Reading the interface between an antibody and a DUF4176 protein

The starting design is an antibody Fv that sits against helices, strands and a loop of the DUF4176 domain-containing protein from Aggregatibacter kilianii. Every structure and outcome here comes from computation, with nothing measured.

Target sequence: MLPLGSVVRLKDSIENAKLLIIARLVVVERDGVEGYFEYAACPHAIGANEKVFFYFNEEDILHIYFKGYVDEIELELNQLHEDTIRKTKLPRLKIRK

Starting design: VH: QVQLVQSGAEVKKPGSSVKVSCKASGGTSSNIDISWVRQAPGQGLEWMGWINANQGKINYAQKFQGRVIITADESSNTAYMELNSLKSEDTAVYYCAKDKDYYYDGRYYSSIQGYAIWGQGTMVTVSS VL: DIVLTQTPLSLPVSLGDQASISCRSSQSLLHQSIPTWRHWYLQKPGQSPKLLIYKTSKRASGVPDRFSGSGSGTDFTLKISRVEAEDLGVYFCSQEDMTGPTTFGAGTKLELK

Co-folded model of the target and the binder:
């Protein structure tokens, strides 16, 4: 998984919007379905000010402009999150609803 | 309404094994999504493990890893918990419990709403 | 791993009293990155546990509105606005994560003075 603070563009983004990843393993409820997305992001230029968040998965990323900060804790988090995805009781949700 | 009915009480010797059954009935789902929780006399609740047969997933509490085997028989809508190498400390009421199910993308999943449905409990007594 | 510290362990009341039971979650910084959910159960003598409150503040089906739950950060609380005889028993807080494991608190015995 990408580190927090990574800046990406999605495959079907309008106007090449740059997104700042601010959360991982985000659980949401959509249409009575409780599931997770691998990432949540806000617009890079605005940040979280307008509370507009984009939820997506690794497969939705077209381009990575910047990878966030990585240290020993981030490496441990990656292993934990990969284990969590493998074990989770929740479905992975797909974009484009 | 879904009901969970467990097998009857058992008296076991130390070093033996016990296999407790938990049959789900009254629901519209064939999904087996069952957790096992035990309670020693006068003590609190202790999570042992979980199975979801539809997802093909099993998770055991570290304390019981290597001693507990949780299985399912989808044709009979029954889950089983087998505890091996029994000790006197394993004397407890063993419960099966489940979250609410929902259907998504061809599979049944648990909603994360706590254990809304519990079996009646199975007393297992381990004594010499 | 996750530890739930439940207080008090015994709560003597008179019928009609307000009651409050607290639970504190302690887990590693790494495990705080995984979504978790908090619930409350009541176990009456000789019975299976019964779900009262799920996801911190939502009442389970058939649970009277005198039961309420709240929480912020690592702390969550169950309140009973007016204790009735049928409310006596042992209350357990719990926390689960998205992989299925559930941790229970030690329990609070709600009993008559």
């Amino acid at each position: 998984m990408l580190p927090l603070g990574s800046v990406v563009r999605l495959k079907d983004s309008i106007e090449n919007a740059k997104l700042l990843i601010i959360a991982r393993l985000v659980v949401v409820e959509r249409d009575g379905v409780e599931g997770y997305f691998e990432y949540a992001a806000c617009p890079h230029a605005i940040g979280a000010n307008e509370k507009v968040f984009f939820y997506f998965n690794e497969e939705d990323i077209l381009h990575i402009y910047f990878k966030g900060y990585v240290d020993e804790i981030e490496l441990e988090l990656n292993q934990l999150h990969e284990d969590t995805i493998r074990k989770t009781k929740l479905p992975r949700l797909k974009i484009r609803k | 309404q879904v009901q969970l009915v467990q097998s009857g009480a058992e008296v076991k010797k130390p070093g033996s094994s016990v296999k407790v059954s938990c049959k789900a009935s009254g629901g519209t789902s064939s999904n087996i999504d069952i957790s096992w929780v035990r309670q020693a006399p006068g003590q609190g609740l202790e999570w042992m493990g979980w199975i979801n047969a539809n997802q093909g997933k099993i998770n055991y509490a570290q304390k019981f890893q290597g001693r507990v085997i949780i299985t399912a028989d989808e044709s009979s809508n029954t889950a089983y918990m087998e505890l091996n190498s029994l000790k006197s400390e394993d004397t407890a009421v063993y419960y099966c419990a489940k979250d609410k199910d929902y259907y998504y993308d061809g599979r049944y999943y648990s909603s994360i709403q706590g254990y809304a449905i519990w079996g009646q409990g199975t007393m297992v007594t381990v004594s010499s | 791993d996750i530890v739930l510290t439940q207080t008090p362990l015994s709560l003597p009341v008179s019928l009609g009293d307000q009651a409050s039971i607290s639970c504190r979650s302690s887990q590693s910084l790494l495990h705080q990155s995984i979504p978790t959910w908090r619930h409350w159960y009541l176990q009456k003598p000789g019975q299976s546990p019964k779900l009262l409150i799920y996801k911190t503040s939502k009442r389970a089906s058939g649970v009277p509105d005198r039961f309420s739950g709240s929480g912020s950060g690592t702390d969550f609380t169950l309140k009973i606005s007016r204790v009735e005889a049928e409310d006596l028993g042992v209350y357990f807080c719990s926390q689960e994560d998205m992989t299925g494991p559930t941790t229970f608190g030690a329990g609070t015995k709600l009993e008559l003075k």

Heavy and light chain residues carry H: and L:, and target residues have no prefix. Numbering runs sequentially along each chain rather than following an antibody scheme.

Target K89 is a focal point, forming salt bridges with H:D99 and L:E96 and touching H:W50 and H:I112. CDR-H3 also covers V33, E34 and much of the loop from L90 to K94. CDR-L3 hydrogen-bonds to T88 and K89, while CDR-L1 lies along the helical stretch from E76 to T84 and reaches L25 and V27. Each step edits the current lead, the best design so far.

What follows from L:P101->T, at a CDR-L3 proline with no lasting contact with the target? The variant scores above the start and becomes the current lead. Threonine has no lasting contact either, but H:S110 now meets K89 and L:M98 reaches L25, while H:I112 loses its backbone hydrogen bond to E34. The benefit is probably indirect, with the loop settling differently once freed from proline's constraint.

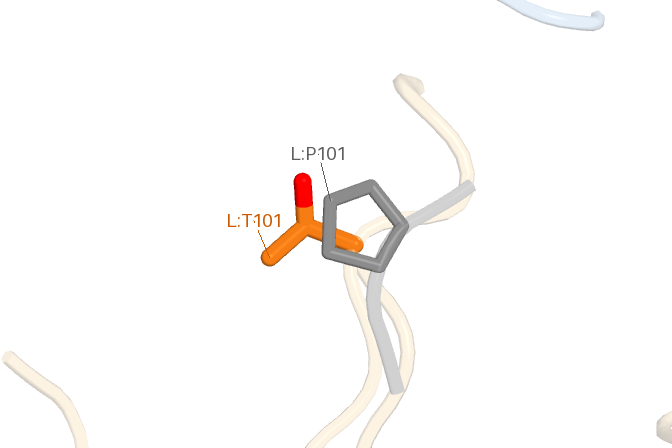
L:P101->T is shown with the old side chain gray and the new one orange; target residues, blue in these close-ups, are too distant to appear here. Dashes in these pictures mark polar contacts in a single prediction; the text counts only contacts that most of the models share.

L:M98 lies against L25, Y36, T84 and T88, and its backbone hydrogen-bonds to T88 and K89. How does L:M98->H fare? It is predicted to impair binding, so methionine stays. Histidine keeps the backbone bonds, adds a hydrogen bond to T88 and touches L90, but leaves L25 and Y36. The H:D99 salt bridge to K89 also goes. A flexible, nonpolar chain seems to fit this pocket better than a polar ring.

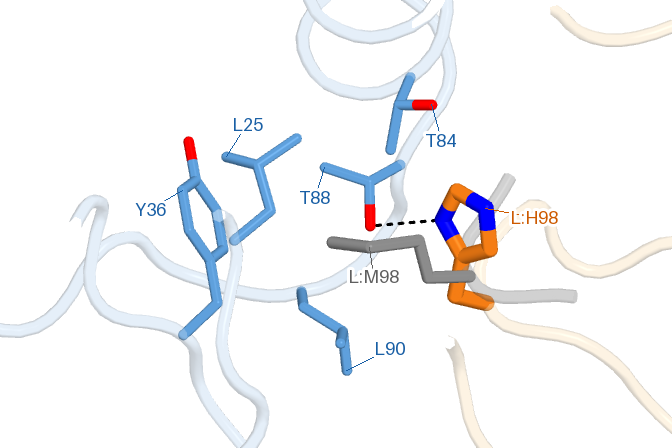
L:M98->H is shown with target L25, Y36, T84, T88 and L90.

What does L:S33->E do to a CDR-L1 position that hydrogen-bonds to H81? The design scores below the current lead and is set aside. Glutamate rests against L77 without the H81 bond, which suggests that a useful polar contact is traded for a charge beside a nonpolar surface.

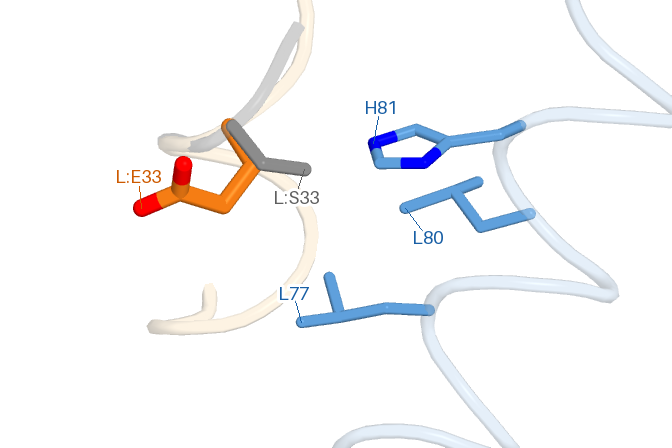
L:S33->E is shown with target L77, L80 and H81.

In CDR-L3, L:G100 only grazes K89. What is the effect of L:G100->D? Predicted binding worsens, and glycine remains. Aspartate contacts T88 and K89 and hydrogen-bonds to the K89 backbone, and H:Q55 and H:S111 also engage K89. However, CDR-H3 loses the H:D105 salt bridge to K94, the H:Y102 contact with P91 and the H:Y109 contact with L90. Making room for a side chain may disturb the wider fit.

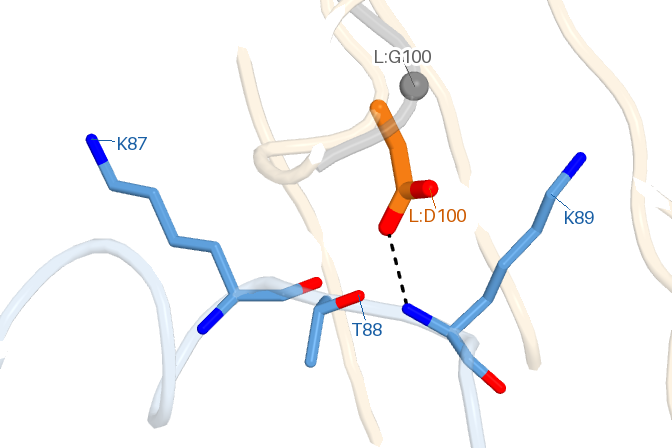
L:G100->D is shown with target K87, T88 and K89.

How does H:K57->R compare, where the CDR-H2 lysine hydrogen-bonds to the T88 backbone? It scores about level with the current lead and is not kept. Arginine retains that bond, adds another to the R86 backbone and touches K87. Either long, basic side chain appears adequate, and extra contacts need not bring an advantage.

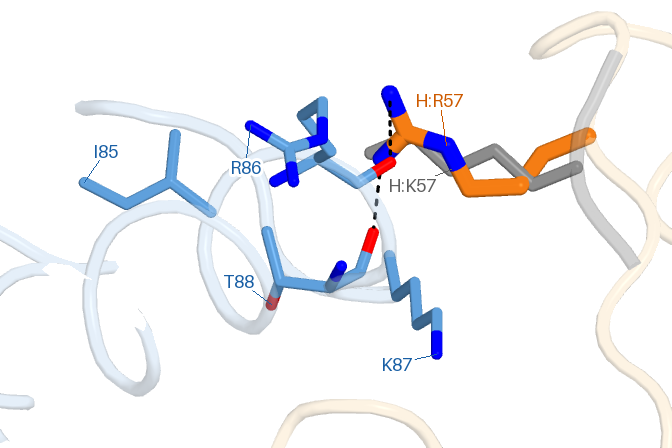
H:K57->R is shown with target I85, R86, K87 and T88.

L:L30 in CDR-L1 leans on E76 and L77. What happens with L:L30->V? Predicted binding is essentially unchanged, and leucine stays. The shorter valine holds L77 but no longer reaches E76, so the E76 contact probably contributes little.

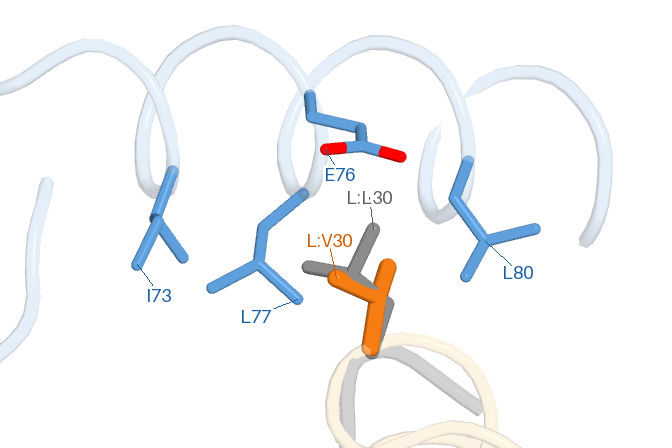
L:L30->V is shown with target I73, E76, L77 and L80.

What comes of H:S111->G, at a CDR-H3 serine in only faint contact with K89? This step is predicted to improve binding, and the edit joins L:P101->T in the current lead. The glycine backbone hydrogen-bonds to K89. Elsewhere, H:N59 engages K87, and H:Y102 gains G32 while giving up P91 and its bond to the E34 backbone. Glycine's flexibility may help the loop turn its backbone toward the lysine.

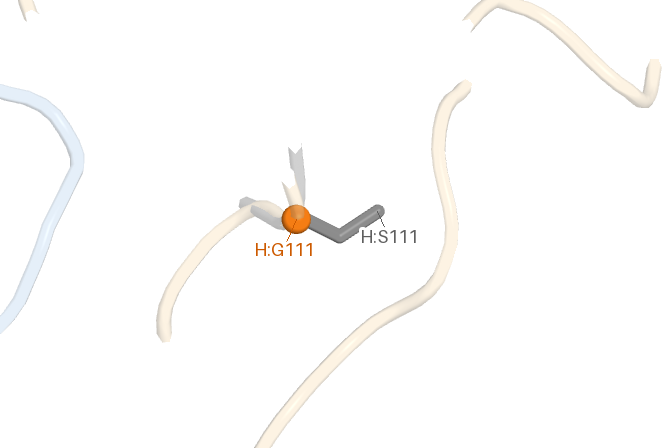
H:S111->G is shown with no target residue near enough to be drawn.

L:I34 in CDR-L1 sits against L80 and T84. Where does L:I34->L leave the design? It scores about the same, so isoleucine is retained. Leucine covers the same residues, although L:P35 slips away from L25 and V27. This helical patch seems to accept either nonpolar side chain of this size.

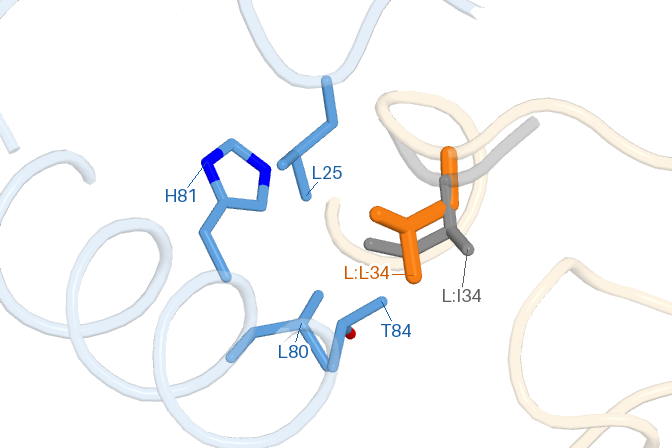
L:I34->L is shown with target L25, L80, H81 and T84.

In CDR-H3, H:Y104 touches V33, P91 and L93 and hydrogen-bonds to the K94 backbone. What does H:Y104->L do? It makes no clear difference to predicted binding and is not carried forward. Leucine keeps only P91, and the neighboring H:D105 loses its salt bridge to K94. The contacts do not explain why so much loss is tolerated, but the result cautions against blaming that bridge alone for the L:G100->D outcome.

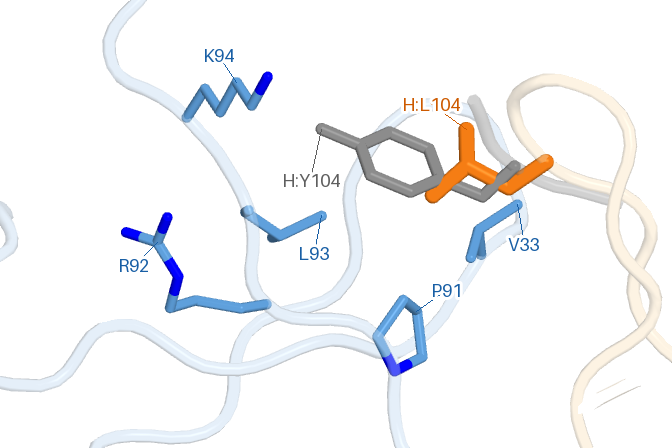
H:Y104->L is shown with target V33, P91, R92, L93 and K94.

How does L:I34->Y fare at the position covering L80 and T84? It scores below the current lead and is dropped. Tyrosine keeps those contacts, reaches L25 and hydrogen-bonds to H81. Meanwhile, H:Y102 loses G32 and E34, and H:N59 loses its bond to the K87 backbone. The bulky ring may shift the antibody at the heavy chain's expense.

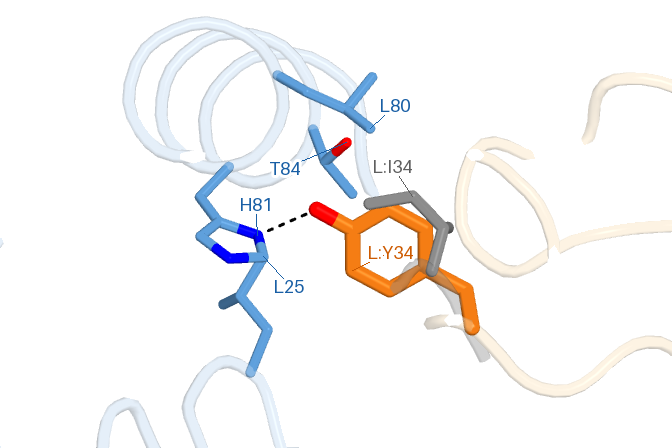
L:I34->Y is shown with target L25, L80, H81 and T84.

What is the result of L:S33->R, replacing the serine that hydrogen-bonds to H81? The edit is predicted to impair binding, and serine stays. Arginine lies against L77 and bonds to H81 through its backbone. Since glutamate also falls short here, the likely problem is a long, charged side chain of either sign.

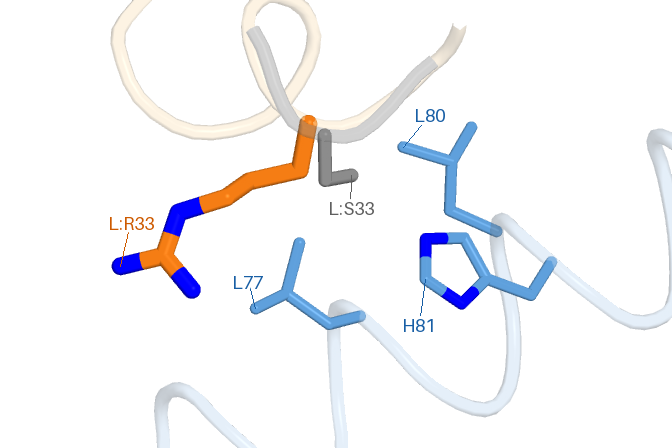
L:S33->R is shown with target L77, L80 and H81.

With H:S111->G now in place, what does L:G100->D do at the glycine that skims K89? It scores far below the current lead and is discarded. Aspartate again contacts T88 and K89 and bonds to the K89 backbone, but this time L:M98 loses its backbone-to-backbone bond with K89. Both attempts suggest that aspartate makes its contacts by displacing existing ones.

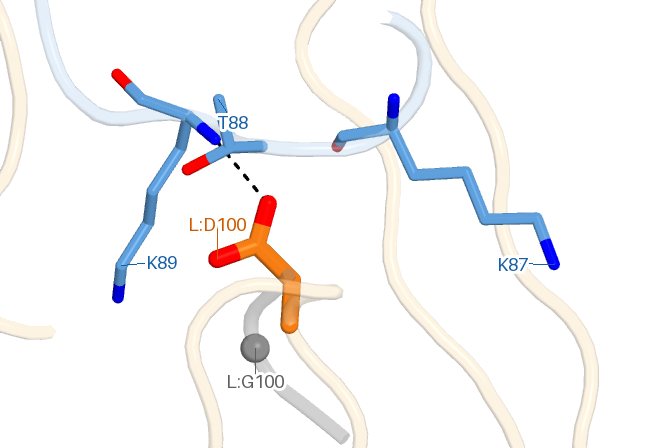
L:G100->D is shown beside target K87, T88 and K89.

What happens when L:I34->A replaces the side chain resting on L80 and T84? Predicted binding weakens, so the current lead stands. Alanine makes no consistent contact, and L:P35 loses L25 and V27. That neighboring loss also occurs with the tolerated leucine, so the uncovered helical patch is the likelier cause.

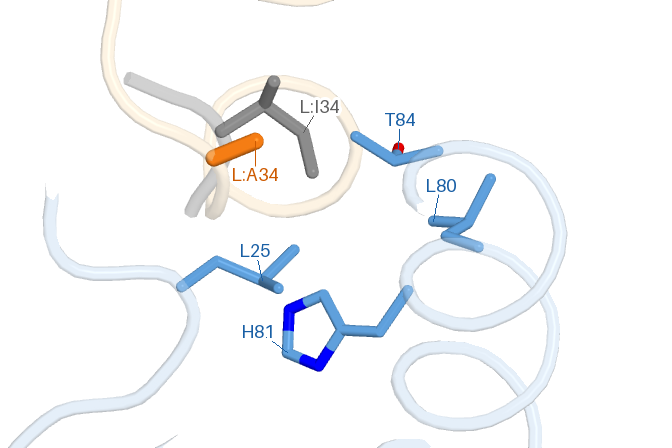
L:I34->A is shown with target L25, L80, H81 and T84.

L:E96 in CDR-L3 forms a salt bridge with K89. How does L:E96->D compare? It scores below the current lead, and glutamate is kept. Aspartate loses its hold on the target, although H:I112 regains a backbone bond to E34. The charge is the same, but a chain shorter by one carbon apparently cannot reach the lysine.

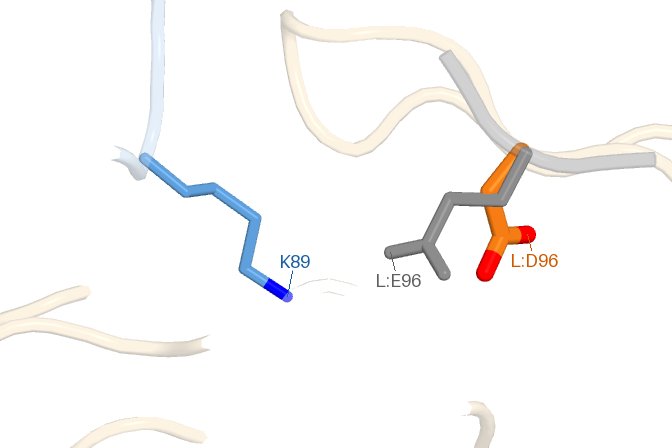
L:E96->D is shown with target K89.

What follows from L:W37->H, where the CDR-L1 tryptophan touches V27? This edit is predicted to improve binding and enters the current lead. Histidine gives up V27 and hydrogen-bonds to E34. H:I112 gains a backbone bond to E34 and contact with K89, and H:Q113 bonds to E29, while H:N59 releases K87. The smaller, polar ring probably suits this acidic patch and may leave CDR-H3 room to approach it.

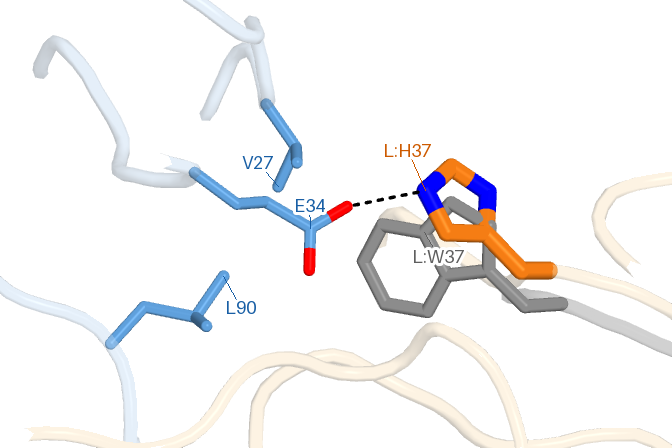
L:W37->H is shown with target V27, E34 and L90.

The best design overall combines L:P101->T, H:S111->G and L:W37->H. It scores far above the start, and its interface is predicted with confidence.

Final design: VH: QVQLVQSGAEVKKPGSSVKVSCKASGGTSSNIDISWVRQAPGQGLEWMGWINANQGKINYAQKFQGRVIITADESSNTAYMELNSLKSEDTAVYYCAKDKDYYYDGRYYSGIQGYAIWGQGTMVTVSS VL: DIVLTQTPLSLPVSLGDQASISCRSSQSLLHQSIPTHRHWYLQKPGQSPKLLIYKTSKRASGVPDRFSGSGSGTDFTLKISRVEAEDLGVYFCSQEDMTGTTTFGAGTKLELK

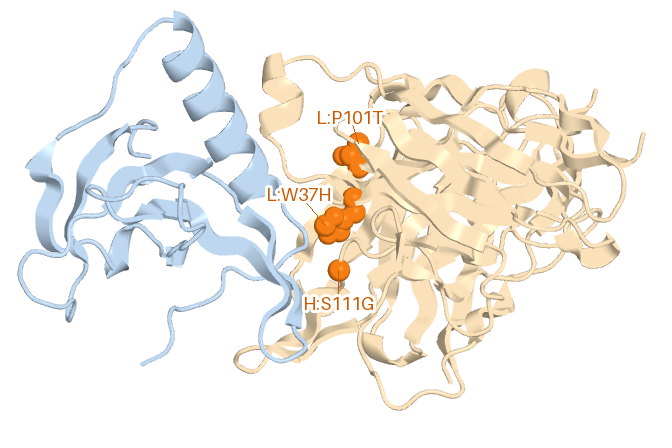
The final complex is shown with the target pale blue, the binder pale orange and the side chains that differ from the start as orange spheres.

The predictions favor a binder that surrounds K89, with the reach of glutamate at L:96, glycine at H:111 and the backbone bond from L:M98. Nearby, they prefer threonine to proline at L:101. Nonpolar surfaces are best served, among the residues tried, by methionine at L:98 and a medium-sized aliphatic side chain at L:34. Polar sites favor a small serine at L:33 for H81 and histidine at L:37 for E34. H:57, L:30 and H:104 tolerate the alternatives tried. The predictions argue against aspartate at L:96 or L:100, histidine at L:98, long charged residues at L:33, and tiny or bulky ones at L:34. Added local contacts are no guarantee of better predicted binding, especially when they cost contacts elsewhere.